The target was a ubiquitin Mut7-C domain-containing protein from Clostridia.

Target sequence: MKIGVEVNDFFKRYGSRVGKFELEIEKNTDVLTLLQKLNIPADKVGFVIVNQKKVDNTYIFSDNDSVYITPFATGG

Starting minibinder sequence: PSPRERRRRALLRLVEEVAAEEFAGEGVTEAFLQEFRMEGRGFVAMIIADGVDATPAEVARSLRQMARQLLRVYRAENQ

A model of the two together, with the target as the first chain:
């Protein structure tokens, strides 16, 4: 299935693909799995927004979801 | 103040500047504004604590992206 992803430019420093793009993912993919696929360290993520709503790491994507990933520090 | 503290103060000012620029005329609530400020200050705190080598321009760009996305959520909630 396809999702639209926007990754904050901050994550470029970890070798992540940044900006807006479409991504093909498997069914039952959750946020944590997406972050791993994109090389985004989960402890550097502030929040994830799906279809204009904040979600947690257990959210499972639906076809055509619009996803935004933004940085934040935990433990900081 | 130390160089580290001067940098922290400068980056925190960027949070306020971005909020002023991106939210001008948008009619956002004080609660929304405080949500952005908390997220932006947390981001700055991480940059300082971890010694992240980011220029003020790079920090401002990331904050603007964050502000725009939070504003989209705000607008969707108020329709």
């Amino acid at each position: 299935m396809k999702i639209g992803v926007e990754v904050n430019d901050f994550f470029k420093r970890y070798g992540s693909r940044v900006g807006k793009f479409e991504l093909e993912i498997e069914k039952n993919t959750d946020v944590l799995t997406l972050l791993q696929k994109l090389n985004i360290p989960a402890d550097k993520v502030g929040f994830v927004i799906v279809n204009q709503k904040k979600v947690d790491n257990t959210y499972i994507f639906s076809d055509n979801d619009s996803v935004y990933i933004t940085p934040f520090a935990t433990g900081g | 103040p130390s160089p580290r503290e001067r940098r922290r103060r400068a980056l925190l000012r960027l949070v306020e500047e971005v909020a002023a620029e991106e939210f001008a005329g948008e009619g956002v609530t004080e609660a929304f504004l405080q949500e952005f400020r908390m997220e932006g200050r947390g981001f700055v705190a991480m940059i300082i604590a971890d010694g992240v080598d980011a220029t003020p321009a790079e920090v401002a760009r990331s904050l603007r992206q964050m502000a725009r996305q939070l504003l989209r959520v705000y607008r969707a909630e108020n329709q």

All structures and binding outcomes described here were computed, not measured.

The first candidate, with phenylalanine in place of Glu39, was predicted to hold the target about as tightly as the starting design. On the binder's second helix, the glutamate had rested against target Phe47 and formed a salt bridge with target Lys54. The ring kept the first contact and traded the second for packing on target Phe72, while binder Ala76 left target Gln52. Gains and losses apparently balanced, and the starting design remained the parent sequence.

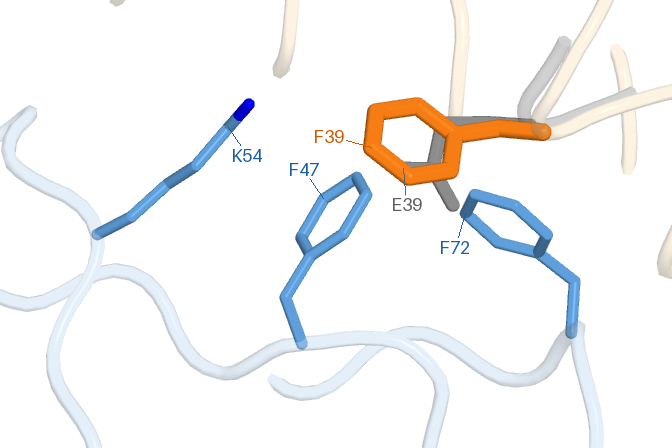
Phenylalanine (orange) in place of binder Glu39 (gray), with target Phe47, Lys54 and Phe72 in blue. Here and below, any dashes link polar atoms that lie close in one sampled model; the text follows the consensus of the predictions, so the two can differ.

Taken alone, threonine in place of Gln65 weakened predicted binding. This third-helix glutamine had packed against and hydrogen-bonded to target Asn8 and Asp9, including the Asp9 backbone. The candidate could not be placed reliably on the target, perhaps because threonine was too short to reach those partners.

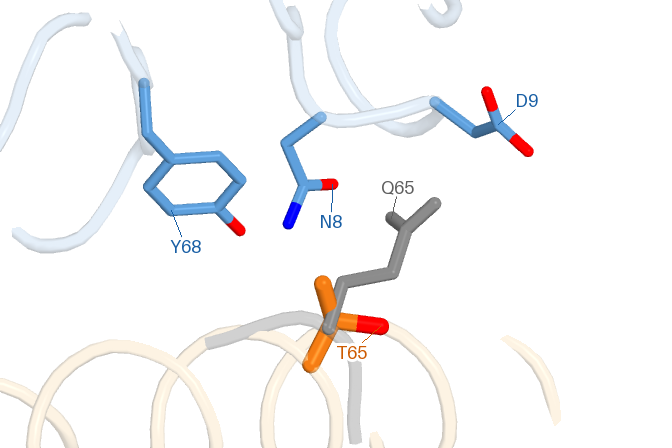
Threonine in place of binder Gln65, with target Asn8, Asp9 and Tyr68.

With aspartate in place of Val52, the modelled association seemed to hold. The loop valine had lain against target Phe10 and Arg13; aspartate kept only Arg13, adding a salt bridge to it. Binder Glu58 also paired with that arginine, and binder Phe43 and Ile47 reached target Phe72 and Phe10, respectively. These contacts may have merely offset the lost valine packing, and the mutation was not kept.

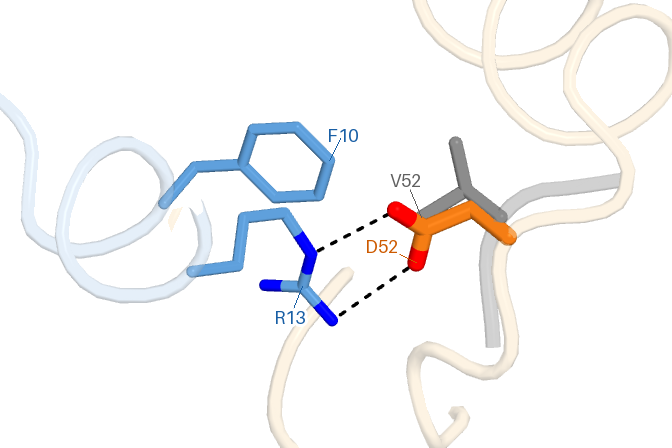
Aspartate in place of binder Val52, with target Phe10 and Arg13.

Phenylalanine in place of Met46 and aspartate in place of Glu58 made for a far worse predicted binder, with no dependable bound structure. Met46, on the second helix, had nestled against target Phe10 and Ala73, whereas Glu58, on the third, had no lasting contact. A rigid ring may have fitted poorly where flexible methionine sat, but neither mutation was tested separately.

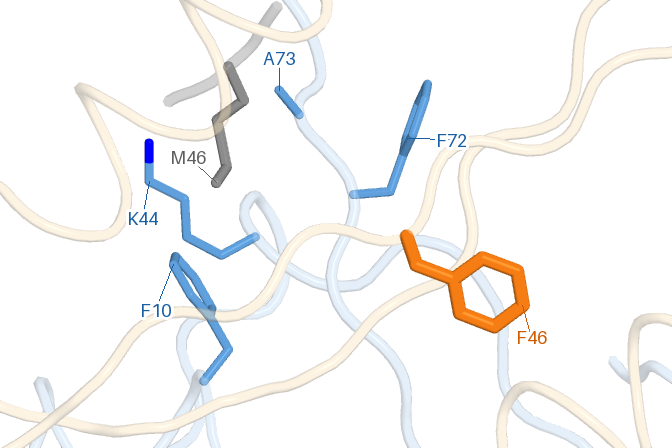
Phenylalanine in place of binder Met46, overlaid on the parent's pose, with target Phe10, Lys44, Phe72 and Ala73.

Given leucine in place of Arg72, the binder was expected to bind about equally well. The mutation removed a third-helix positive charge from beside target Lys20, but leucine only grazed target Gln52. Hydrogen bonds from binder Gln65 to target Asn8 and from binder Gln69 to target Glu6 disappeared, as did packing of binder Met46 on target Ala73. Those losses may have cancelled any relief of repulsion, and the parent sequence stood.

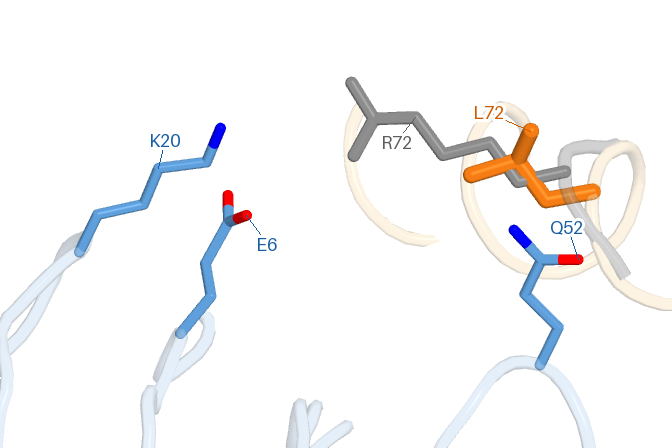
Leucine in place of binder Arg72, with target Glu6, Lys20 and Gln52.

Once serine was put in place of Gly42 and proline in place of Gln69, the target was predicted to be held more tightly. On the second helix, glycine had only brushed target Phe72 and Ala73, while serine packed against Ala73. On the third, proline gave up glutamine's hydrogen bond to target Glu6, kept target Tyr68 and added target Ile49. Binder Arg72 gained a hydrogen bond to that tyrosine, and binder Gln65 lost its bond to target Asn8. Closer packing by small side chains plausibly helped, though neither mutation could be credited alone. This candidate became the parent sequence.

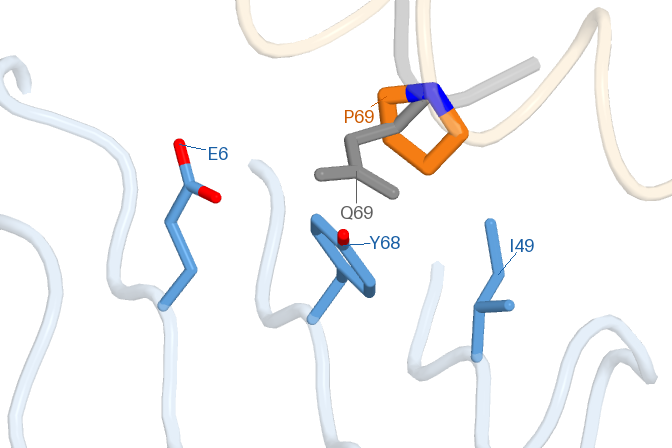
Proline in place of binder Gln69, with target Glu6, Ile49 and Tyr68.

On its own, leucine in place of Gln65 was computed to bind the target less tightly than the new parent. The glutamine had still packed on target Asn8 and Asp9 and hydrogen-bonded to the latter's side chain and backbone. Leucine's side chain could make no such bonds, which may explain why no convincing complex emerged.

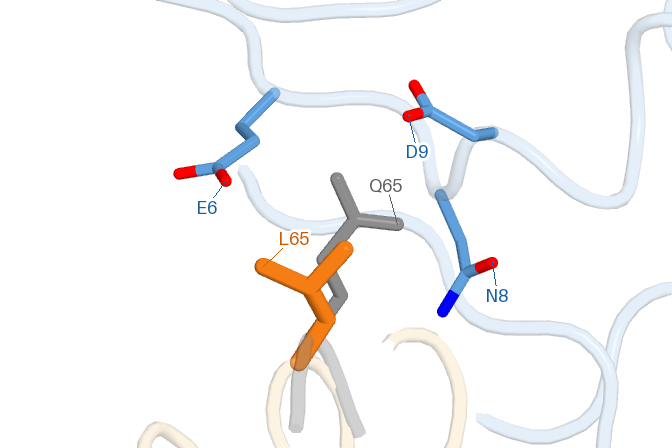
Leucine in place of binder Gln65, with target Glu6, Asn8 and Asp9.

With arginine in place of Gln65, the predicted association deteriorated sharply, and the binder's placement became uncertain. A positive charge might have seemed a good match for target Asp9. Together with threonine and leucine, however, the result suggested that the site depended on glutamine's particular reach and amide group.

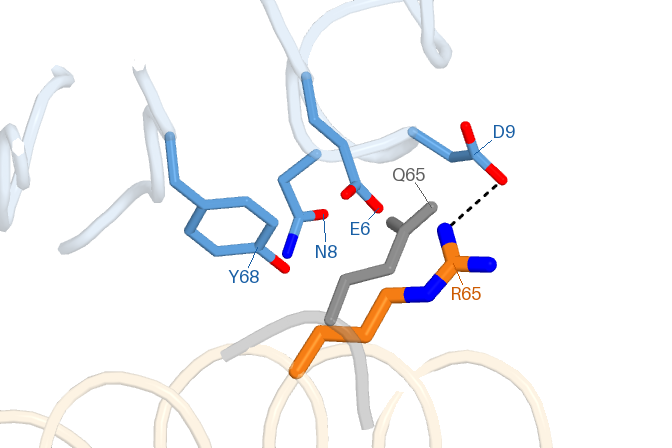
Arginine in place of binder Gln65, with target Glu6, Asn8, Asp9 and Tyr68.

Threonine in place of Ser62 and glutamate in place of Arg72, both on the third helix, made for a worse binder in the predictions. Serine had hydrogen-bonded to target Asn8 through its backbone and side chain; threonine instead leaned on target Phe10 and Pro71. Glutamate lost arginine's bond to target Tyr68 and scarcely reached target Gln52. Although binder Ile47 also met target Phe10, the added packing apparently did not repay the lost hydrogen bonds.

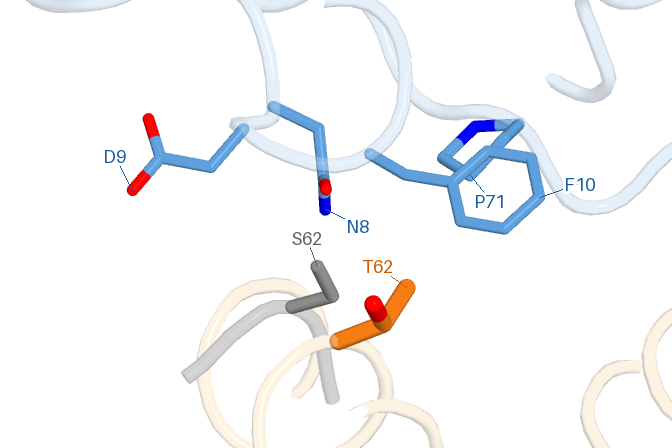
Threonine in place of binder Ser62, with target Asn8, Asp9, Phe10 and Pro71.

When arginine was put in place of Phe43 and isoleucine in place of Gln65, the binder was expected to bind far worse, and its position was left unresolved. The first mutation put a charge where a second-helix ring had covered target Phe10 and Pro71. The second removed the amide that bonded to target Asp9. Either could have been damaging.

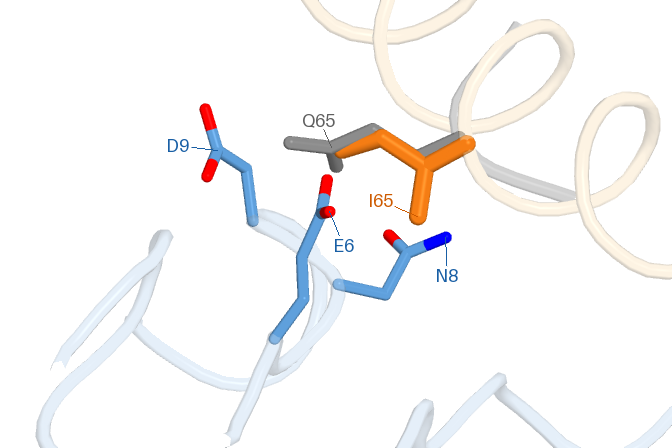
Isoleucine in place of binder Gln65, overlaid on the parent's pose, with target Glu6, Asn8 and Asp9.

A candidate with glutamine in place of Met38 and methionine in place of Phe43 was predicted to hold the target about as tightly as the parent. Position 38, on the second helix, made no stable contact before or after. Met43 kept target Pro71 but lost target Phe10, which binder Ile47 picked up, while binder Met66 came away from that proline. An aromatic ring at position 43 thus seemed dispensable when another nonpolar side chain stood in. Neither mutation was kept.

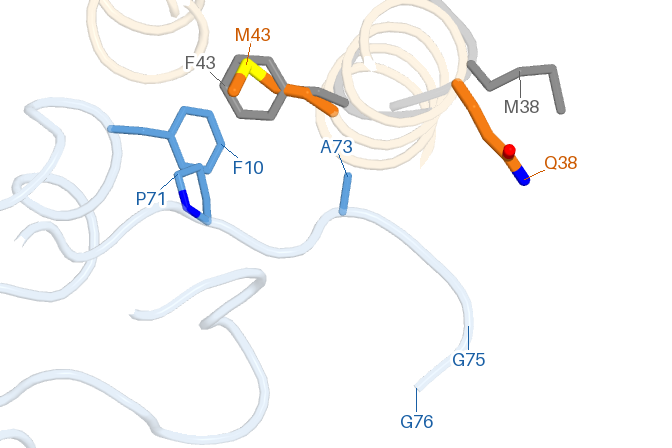
Methionine in place of binder Phe43 and glutamine in place of binder Met38, with target Phe10, Pro71 and Ala73.

Taken alone on this parent sequence, leucine in place of Arg72 tightened predicted binding, and it was carried forward. Arginine's hydrogen bond to target Tyr68 gave way to nonpolar packing on the same residue. The mutation had made no difference in the starting design, where leucine did not engage that tyrosine. Its value therefore seemed to depend on the binder's Ser42 or Pro69, more plausibly the proline, which sat a turn away and also touched the tyrosine.

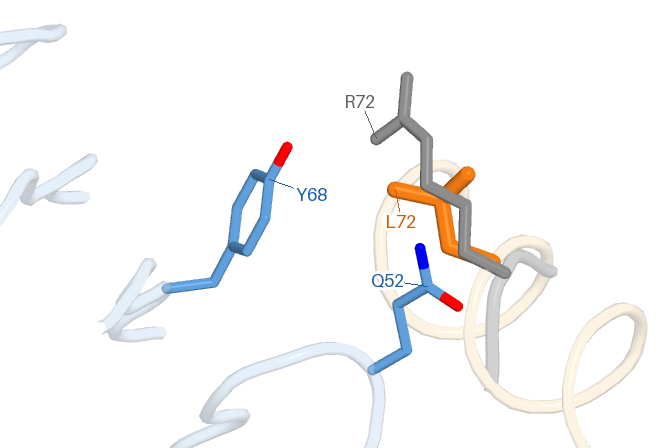
Leucine in place of binder Arg72, with target Gln52 and Tyr68.

With phenylalanine in place of Leu70 and serine in place of Val73, the modelled association seemed to deteriorate. Phe70 lay on target Phe47 as leucine had. Ser73 kept target Ile49 but exchanged valine's packing on target Gln52 for a hydrogen bond to its backbone. Nearby, binder Pro69 lost target Ile49, and binder Leu72 moved from target Tyr68 to Gln52. The pair appeared to disturb the third helix's nonpolar fit.

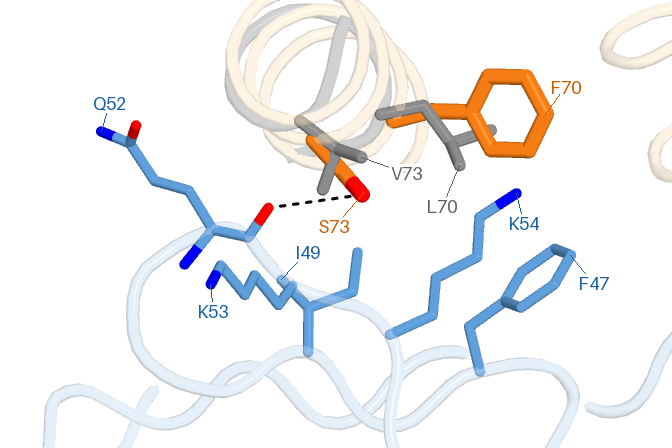
Serine in place of binder Val73 and phenylalanine in place of binder Leu70, with target Phe47, Ile49 and Gln52.

Tyrosine in place of Glu35 and tryptophan in place of Ala45, both on the second helix, made for a weaker predicted binder. Tyrosine forfeited the salt bridge to target Lys54 and only skimmed target Phe47, while tryptophan, like alanine, found no steady partner. Binder Ile47 and Ser62 gained contacts with target Phe10, but binder Pro69 lost target Ile49, binder Val73 lost target Gln52, and binder Leu72 shifted from target Tyr68 to Gln52. The cost may have come from both the lost charge pair and this rearrangement.

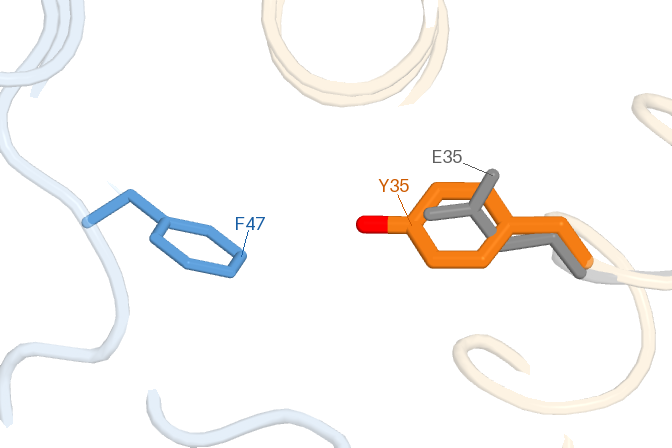
Tyrosine in place of binder Glu35, with the parent overlaid on the new pose and target Phe47 drawn.

Given lysine in place of Leu70, the binder was expected to bind far worse, and no trustworthy arrangement of the complex was found. Leucine had sat against target Phe47, and burying a charge against that ring was probably costly.

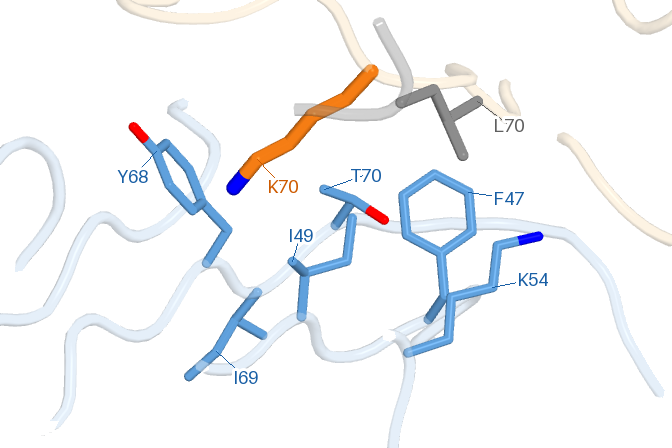
Lysine in place of binder Leu70, overlaid on the parent's pose, with target Phe47, Ile49, Lys54 and Tyr68.

Once glycine was put in place of Ala24, the target was predicted to be held far more weakly, with no well-defined pose. This loop alanine had no persistent contact with the target, so the contacts did not explain the result. Glycine's flexibility may have unsettled the binder's own fold.

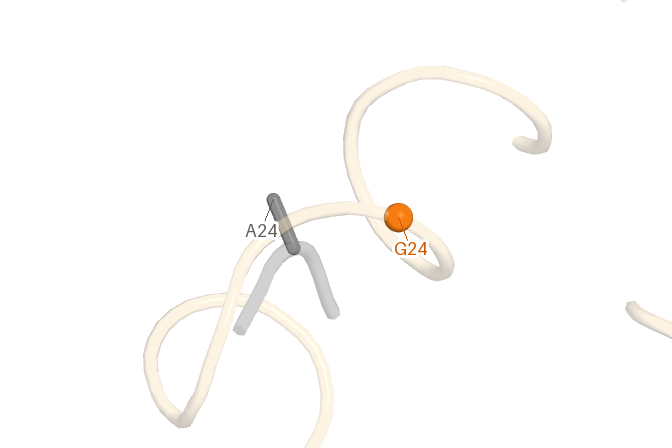
Glycine in place of binder Ala24, overlaid on the parent's pose, with no target residue near enough to draw.

Taken together, aspartate in place of Glu39 and leucine in place of Ile47 gave far tighter predicted binding than the parent sequence. On the second helix, the shorter acid stayed against target Phe47, and leucine settled on target Phe10 where the parent's isoleucine had no steady contact. Binder Ser62 added a hydrogen bond to the Phe10 backbone. A better fit around that residue was a plausible cause, but similar contacts had appeared in earlier candidates without a net gain, and neither mutation was isolated. Both were kept.

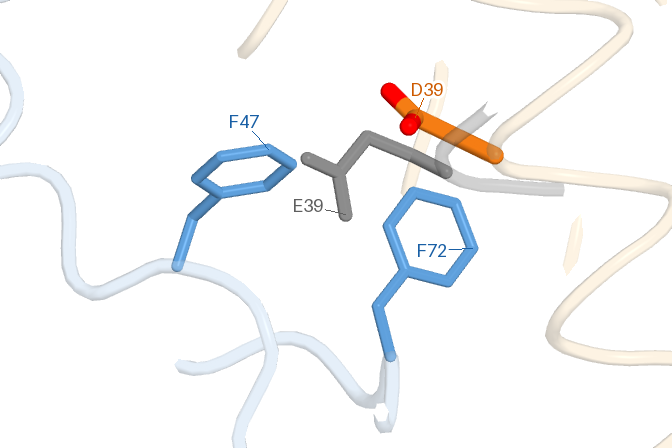
Aspartate in place of binder Glu39, with target Phe47 and Phe72.

This last candidate was the best overall, carrying Asp39, Ser42, Leu47, Pro69 and Leu72. It was predicted to bind far better than the starting design, and its interface was modelled with confidence.

Final sequence: PSPRERRRRALLRLVEEVAAEEFAGEGVTEAFLQEFRMDGRSFVAMLIADGVDATPAEVARSLRQMARPLLLVYRAENQ

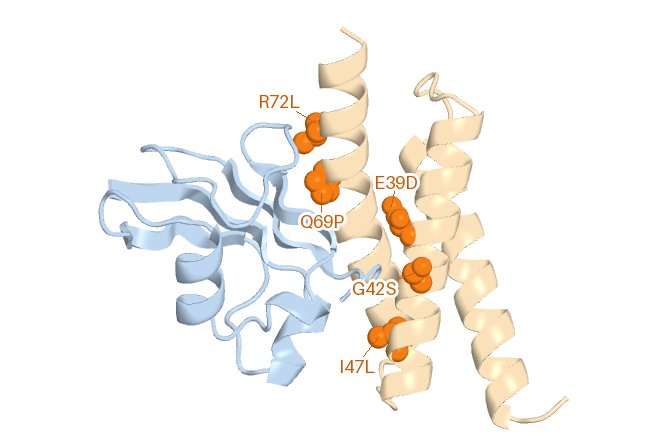
The final complex, with the target pale blue, the binder pale orange and side chains that differ from the start as orange spheres.

The predictions favored nonpolar cover over two target patches. Target Phe10 and Pro71 were covered by binder Phe43, Met46, Leu47, Val52 and Met66, with methionine tolerated at 43 and aspartate at 52. Target Phe47, Ile49 and Tyr68 suited the binder's aliphatic Pro69, Leu70, Leu72 and Val73, with Asp39 alongside. At target Asn8 and Asp9, the predictions favored hydrogen bonding from serine at binder position 62 and especially glutamine at 65. Salt bridges from binder Asp50 to target Lys44 and from binder Arg61 to target Asp9 completed the interface, although neither was tested by mutation.

The predictions weighed against every replacement tried for binder Gln65, against lysine at 70, and against glycine at 24, even though it lay away from the interface. Bulky aromatics at binder positions 35, 45, 46 and 70, arginine at 43, aspartate at 58, threonine at 62, glutamate at 72 and serine at 73 also warranted caution, but each was seen only alongside another mutation.